The target is the PB1 domain of the auxin-responsive protein IAA10 from Oryza sativa subsp. indica.

Target sequence: AGWVKVNMDGEVIGRKVDLNAHRSYKTLALALELMFTKPSIGLCASHNTNSLKLLDNSAEYQLTYEDRDGDWMLVGDVPWEMFVSSVKRLRIMRTSD

Starting antibody Fv, numbered sequentially along each chain: VH: QVQLQESGPGLVKPSETLSLTCTVSGFSIRNLPWHWVRQAPGKGLEWLGVIVASGSSYYNTPFTSRLTISVDTSKNQFSLKLSSVTAADTAVYYCARMGITTFDHWGQGTLVTVSS VL: EIVLTQSPDFQSVTPKEKVTITCRASQSVDKFLHWYQQKPDQSPKLLIKHASTLNSGIPSRFSGSGSGTDFTLTINSLEAEDAATYYCQQSESAPYTFGQGTKLEIK

A model of the two together, with the target as the first chain:
Amino acid sequence: AGWVKVNMDGEVIGRKVDLNAHRSYKTLALALELMFTKPSIGLCASHNTNSLKLLDNSAEYQLTYEDRDGDWMLVGDVPWEMFVSSVKRLRIMRTSD
Amino acid sequence: QVQLQESGPGLVKPSETLSLTCTVSGFSIRNLPWHWVRQAPGKGLEWLGVIVASGSSYYNTPFTSRLTISVDTSKNQFSLKLSSVTAADTAVYYCARMGITTFDHWGQGTLVTVSS
Amino acid sequence: EIVLTQSPDFQSVTPKEKVTITCRASQSVDKFLHWYQQKPDQSPKLLIKHASTLNSGIPSRFSGSGSGTDFTLTINSLEAEDAATYYCQQSESAPYTFGQGTKLEIK
Repeated sequence: AGWVKVNMDGEVIGRKVDLNAHRSYKTLALALELMFTKPSIGLCASHNTNSLKLLDNSAEYQLTYEDRDGDWMLVGDVPWEMFVSSVKRLRIMRTSD
Repeated sequence: QVQLQESGPGLVKPSETLSLTCTVSGFSIRNLPWHWVRQAPGKGLEWLGVIVASGSSYYNTPFTSRLTISVDTSKNQFSLKLSSVTAADTAVYYCARMGITTFDHWGQGTLVTVSS
Repeated sequence: EIVLTQSPDFQSVTPKEKVTITCRASQSVDKFLHWYQQKPDQSPKLLIKHASTLNSGIPSRFSGSGSGTDFTLTINSLEAEDAATYYCQQSESAPYTFGQGTKLEIK
């Protein structure tokens, strides 16, 4: 796979990410966290929004993907090589209780 | 409750193919990855490989030429074939589910002995 | 391949004592290090996930700590039923690997 679409629950506008630019889940997750985490427009450097932690499975959001069969899987549950060869698109999904 | 159960012959002759099936009940085989892990008598655990419902798979390096993992979603089963077996392949074979990057459910295990 | 080395290989311990088992990874596995308990003739049972999170139904005397390359499983007041072999396992990258195991016996 090359470029894949990424959507985040609660955000209207999606993004694209080049999977060939990454060699691990860690670097992909960091890129997506930066892409979807926006600093406040406010005037204070100490003003902060909650950090997006995509590989922290106790966090508010999880990174998921749709495979070529349309099944949704958790990013990180399969080997990286298997993921890259099968991913259709990505979703940053709210964690359910 | 999710349950995994291995089945297949317990005795396999050297040079032949070891074949096992894992039957999954209480949970659809879709949406999570399914694994085979083995344990030689008195030894530790050795990961063999993984498959997902699409048929995509990944095998541990020493097994890439001999191992085939397959899935039958209509029967909610996945299977292992290991060709050209030797006595070194004698082990208890476990099927396991990976959920949230952990092996959270295991089958009971089945001993396969490779002997003439 | 990420090699996981456990210490000790074997330990004979008295009930109610604190037991510490270590697992060292040959390269960072971040928090993707998990602990399993295996009793004779049984399948492995998940104890601790993601280095420190207690799995549902596991007694609170079990705890885990660490990140990166150095990890510890602690049993704070050993019970007789804790006699088993304990394995660490990493899911950071394939091939997934297990430590060689630590066998605990009660004395």

All structures and binding outcomes here are computed predictions, not measurements.

## Variant 1

Problem: In CDR-H3, what do heavy-chain I100Q and T101R do together?

Solution: Predicted binding is greatly improved, and this variant becomes the parent. Q100 keeps isoleucine's packing against target N57 and L74 and adds a hydrogen bond to N57. R101 trades threonine's packing on target D77 for a hydrogen bond to the backbone of G76. Both positions retain their backbone bonds to D77. Hydrogen-bond donors may suit these acidic target loops, though neither mutation is tested alone.

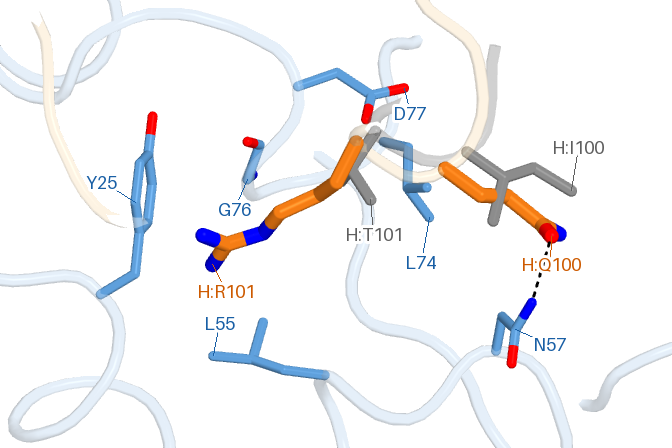
Heavy-chain I100Q and T101R, with old side chains gray, new ones orange, and target residues including N57, G76 and D77 blue. Each close-up shows one of several predicted models, with close polar atoms joined by dashes; the discussion ignores those that don't recur across predictions.

## Variant 2

Problem: What follows from heavy-chain G99R and Q100N in the same loop?

Solution: The variant is predicted to bind more tightly, and both mutations are kept. The shorter N100 still hydrogen-bonds to target N57 and D77 but loses its packing, as does heavy-chain M98. R99, like glycine, only grazes target D77. These contacts do not explain the gain.

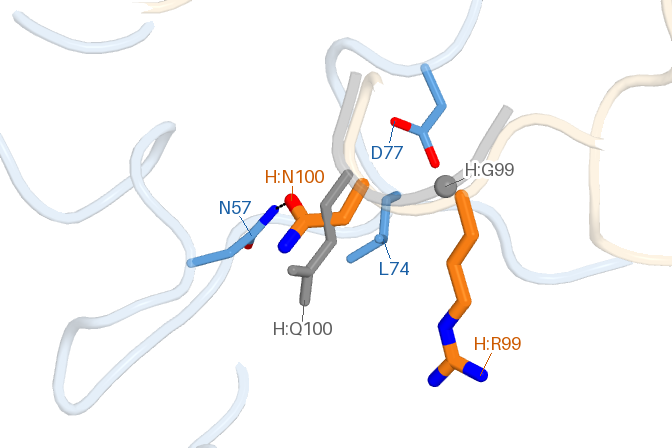
Heavy-chain G99R and Q100N near target N57, L74 and D77.

## Variant 3

Problem: How do heavy-chain N31G in CDR-H1 and V52N in CDR-H2 fare?

Solution: Predicted binding is essentially unchanged, so the parent stays. G31 gives up a hydrogen bond to the backbone of target W72. N52, close to valine in size, rests against the same target methionines, M73 and M82.

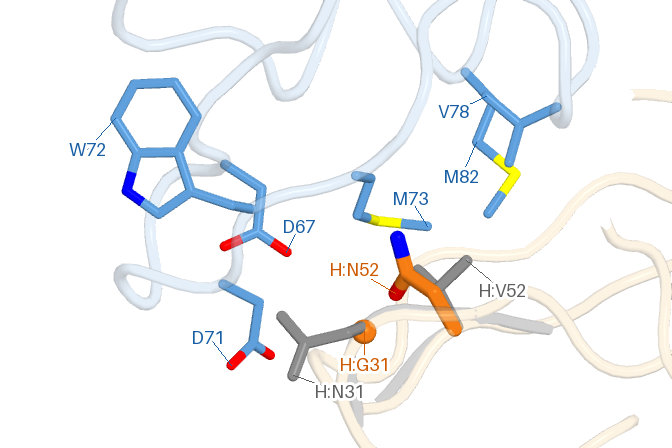
Heavy-chain N31G and V52N near target W72, M73 and M82.

## Variant 4

Problem: Heavy-chain N31K and Y58R add positive charge to CDR-H1 and CDR-H2. What happens?

Solution: This variant comes out far behind in the prediction. K31 loses the bond to target W72. R58 keeps tyrosine's contacts with target P79 and M82 and forms a salt bridge with E81, but light-chain Y96 loses its packing on P79. A new salt bridge evidently guarantees little, although either mutation could be responsible.

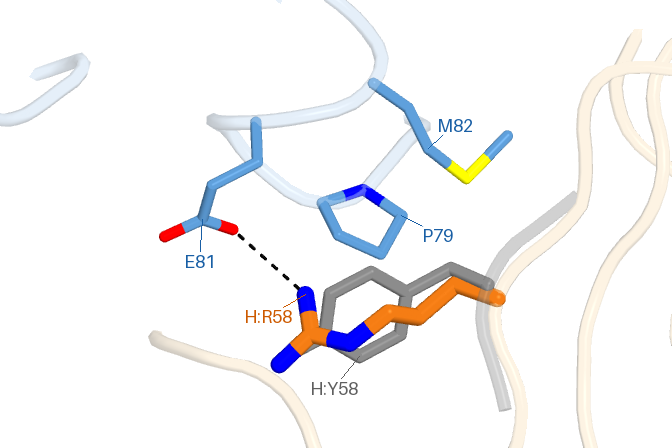
Heavy-chain Y58R beside target P79, E81 and M82.

## Variant 5

Problem: What if heavy-chain N100V makes this CDR-H3 position nonpolar?

Solution: Predicted binding holds steady, and N100 stays. Valine replaces the hydrogen bond to target N57 with packing on N57 and L74, perhaps an even trade. Its backbone still bonds to target D77.

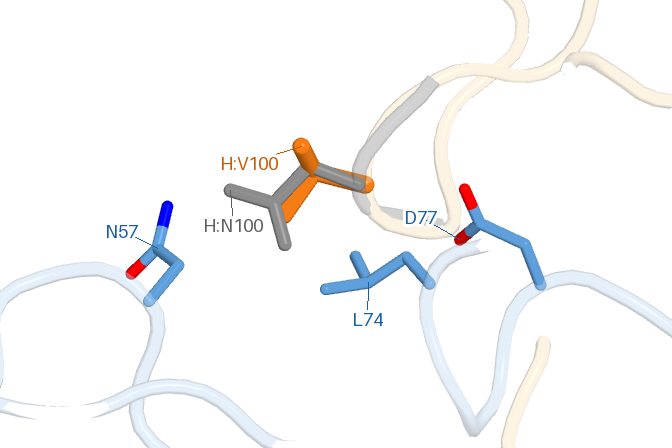
Heavy-chain N100V with target N57, L74 and D77.

## Variant 6

Problem: How does restoring glutamine through heavy-chain N100Q compare?

Solution: The two are about level in the prediction, and the parent is retained. Either amide hydrogen-bonds to target N57, with glutamine adding some packing. This points to G99R as the likelier source of the gain in variant 2.

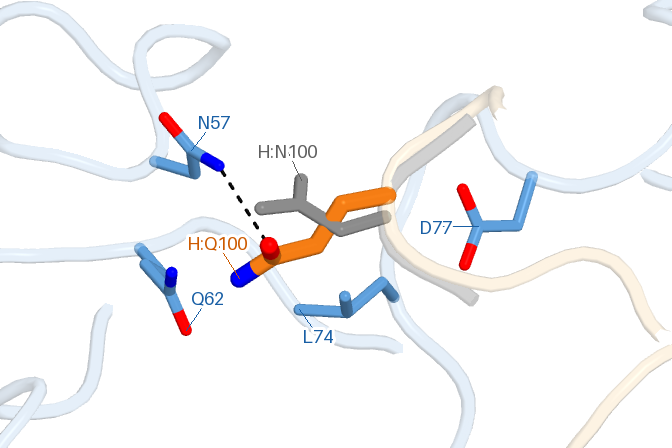
Heavy-chain N100Q with target N57, Q62, L74 and D77.

## Variant 7

Problem: What does an aromatic ring in CDR-H3, from heavy-chain R99F, do?

Solution: It leaves predicted binding about the same, so R99 remains. Arginine only brushes target D77, whereas phenylalanine lies against L74. Positive charge therefore seems dispensable here; perhaps either residue steadies the loop relative to glycine.

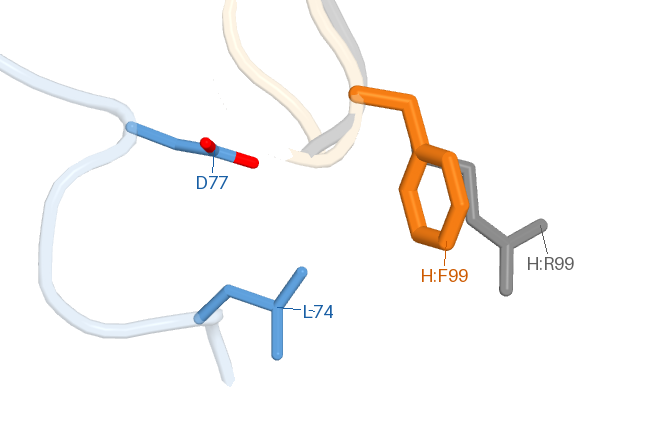
Heavy-chain R99F near target L74 and D77.

## Variant 8

Problem: What comes of pairing heavy-chain V52H in CDR-H2 with light-chain H50N in CDR-L2?

Solution: Predicted binding is sharply reduced. Heavy-chain H52 contacts target M73 but no longer M82, while heavy-chain R30, N31 and S54 lose contacts with target D71, W72 and D69, respectively. Light-chain position 50 hardly engages the target in either form, so the bulkier residue at 52 is the likelier, though unproven, cause.

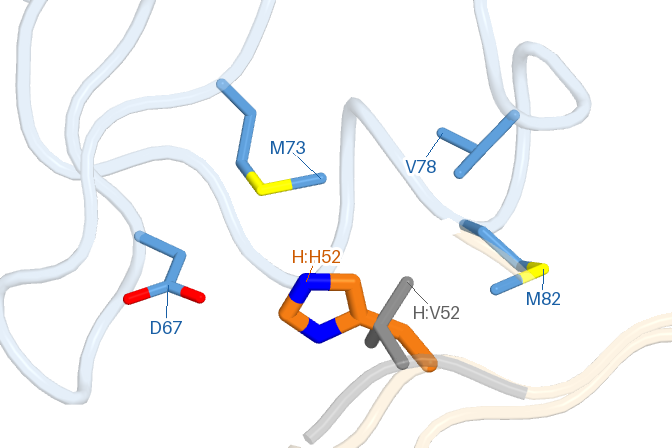
Heavy-chain V52H among target D67, M73, V78 and M82.

## Variant 9

Problem: Where do heavy-chain N31A in CDR-H1 and S57Y in CDR-H2 leave the design?

Solution: It is predicted to bind more weakly than the parent. A31 lacks the hydrogen bond to target W72, and Y57, like serine, scarcely reaches target M82. Heavy-chain S56 gains a bond to target R68. The contacts do not settle which mutation is costly.

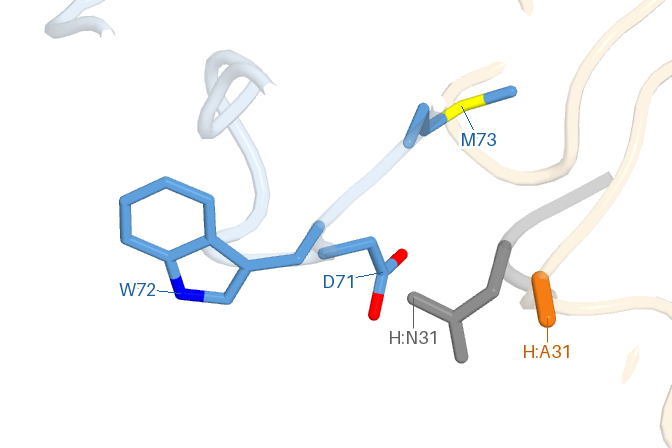
Heavy-chain N31A beside target D71, W72 and M73.

## Variant 10

Problem: What is the effect of heavy-chain S56M in CDR-H2 with light-chain F32Y in CDR-L1?

Solution: The prediction barely moves, and neither is kept. Both positions previously made only glancing contact. Now M56 leans on target M82 and Y32 hydrogen-bonds to the backbone of target L55, while heavy-chain S54 loses its packing on target D69.

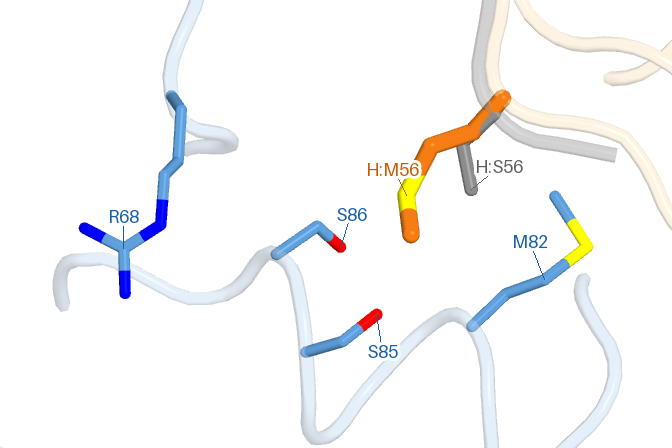
Heavy-chain S56M near target R68, M82, S85 and S86.

## Variant 11

Problem: Heavy-chain V52M lengthens a hydrophobic side chain in CDR-H2. How does it fare?

Solution: The variant is predicted to bind far more weakly. Methionine adds target V78 to valine's contacts with M73 and M82, but heavy-chain N31, S54 and Y58 lose contacts with target W72, D69 and M82, respectively. As with histidine, extra bulk may push neighbouring residues out of place.

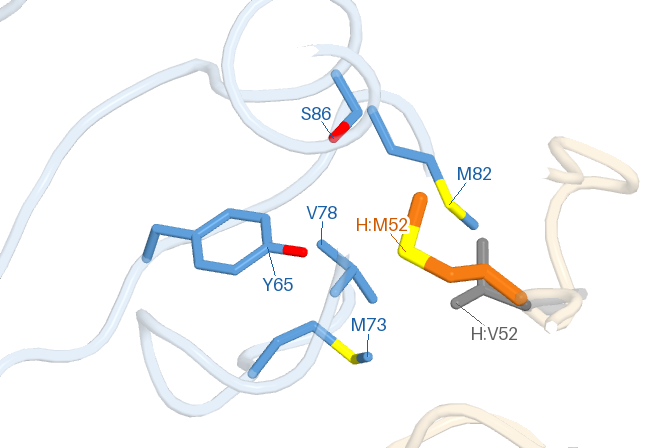
Heavy-chain V52M among target M73, V78 and M82.

## Variant 12

Problem: What does heavy-chain N31G do on its own?

Solution: It comes out slightly ahead in the prediction and becomes the parent. The hydrogen bond to target W72 disappears, leaving only faint contact with that strand, so contacts do not explain the gain. Glycine may allow a backbone shape less accessible to asparagine, alanine or lysine. Losing this bond alone probably does not account for variants 4 and 9.

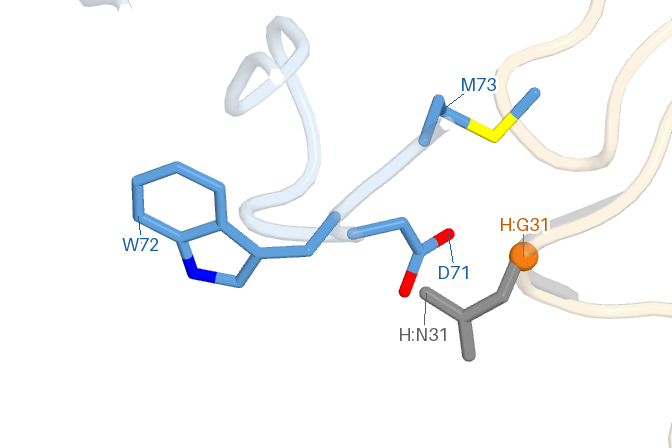
Heavy-chain N31G beside target D71, W72 and M73.

## Variant 13

Problem: How do heavy-chain Y58N in CDR-H2 and light-chain F32W in CDR-L1 compare with this parent?

Solution: Predicted binding is effectively unchanged, and neither is carried forward. N58 still meets target P79 and M82 but not E81, while the larger W32 settles against target L55. Light-chain K31 gains a hydrogen bond to target N57 as heavy-chain N100 loses one. Gains and losses may cancel.

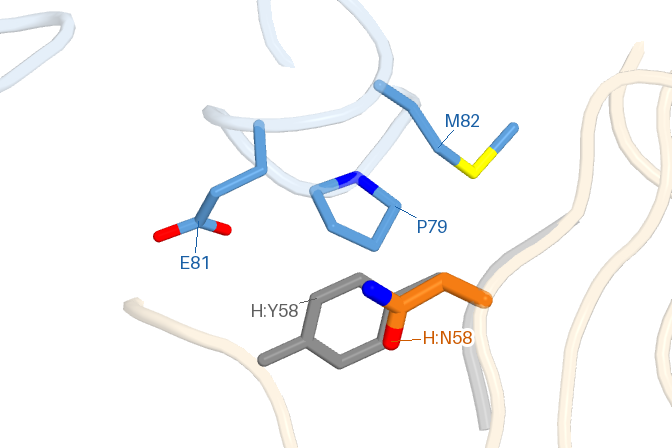
Heavy-chain Y58N beside target P79, E81 and M82.

## Variant 14

Problem: What happens with heavy-chain A53K and S56Q, both in CDR-H2?

Solution: The variant roughly ties in the prediction, so the parent stands. Where alanine and serine hardly reached the target, K53 forms salt bridges with target D69 and D71, and Q56 contacts target R68 and hydrogen-bonds to S85 and the M82 backbone. However, heavy-chain V52, S54 and Y58 each lose some packing. That, and the cost of stripping water from polar groups, may offset the new bonds.

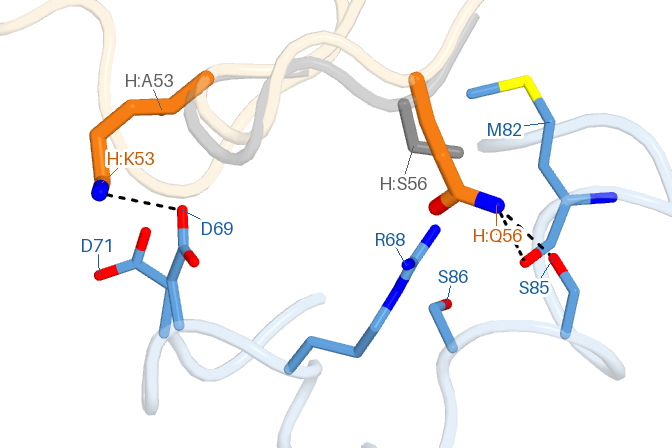
Heavy-chain A53K and S56Q near target R68, D69, D71, M82 and S85.

## What the predictions favor

Variant 12 is the best overall. It carries heavy-chain N31G, G99R, I100N and T101R, and is predicted to bind far more tightly than the starting design, with a confidently modelled interface.

Final sequences: VH: QVQLQESGPGLVKPSETLSLTCTVSGFSIRGLPWHWVRQAPGKGLEWLGVIVASGSSYYNTPFTSRLTISVDTSKNQFSLKLSSVTAADTAVYYCARMRNRTFDHWGQGTLVTVSS VL: EIVLTQSPDFQSVTPKEKVTITCRASQSVDKFLHWYQQKPDQSPKLLIKHASTLNSGIPSRFSGSGSGTDFTLTINSLEAEDAATYYCQQSESAPYTFGQGTKLEIK

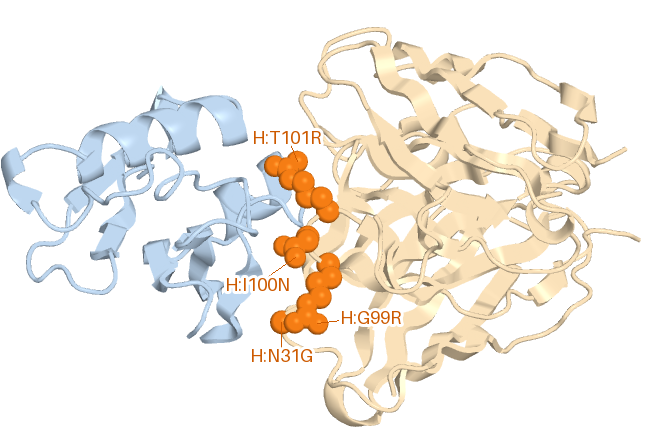
The final complex, with the target pale blue, the binder pale orange and side chains that differ from the start as orange spheres.

The predictions favor a CDR-H3 whose backbone bonds to target D77 through heavy-chain positions 100 and 101. The largest gain pairs arginine at 101, against target G76, with an amide at 100, facing target N57. With R99 and R101 in place, asparagine, glutamine and valine serve about equally at 100. At 99, arginine or phenylalanine appears preferable to glycine, whereas glycine has a slight edge at heavy-chain 31.

Around this loop, heavy-chain P33, V50, V52 and Y58 and light-chain A94 and Y96 supply small nonpolar and aromatic side chains to cover target M73, V78, P79 and M82. Positive charges at heavy-chain R30 and light-chain K31 meet target D71 and D56, respectively.

Keep heavy-chain 52 compact, avoiding methionine and probably histidine, and avoid the heavy-chain pairs N31K with Y58R and N31A with S57Y. The variants that add contacts at heavy-chain 53 and 56 or light-chain 32 also lose others, and bring no predicted benefit.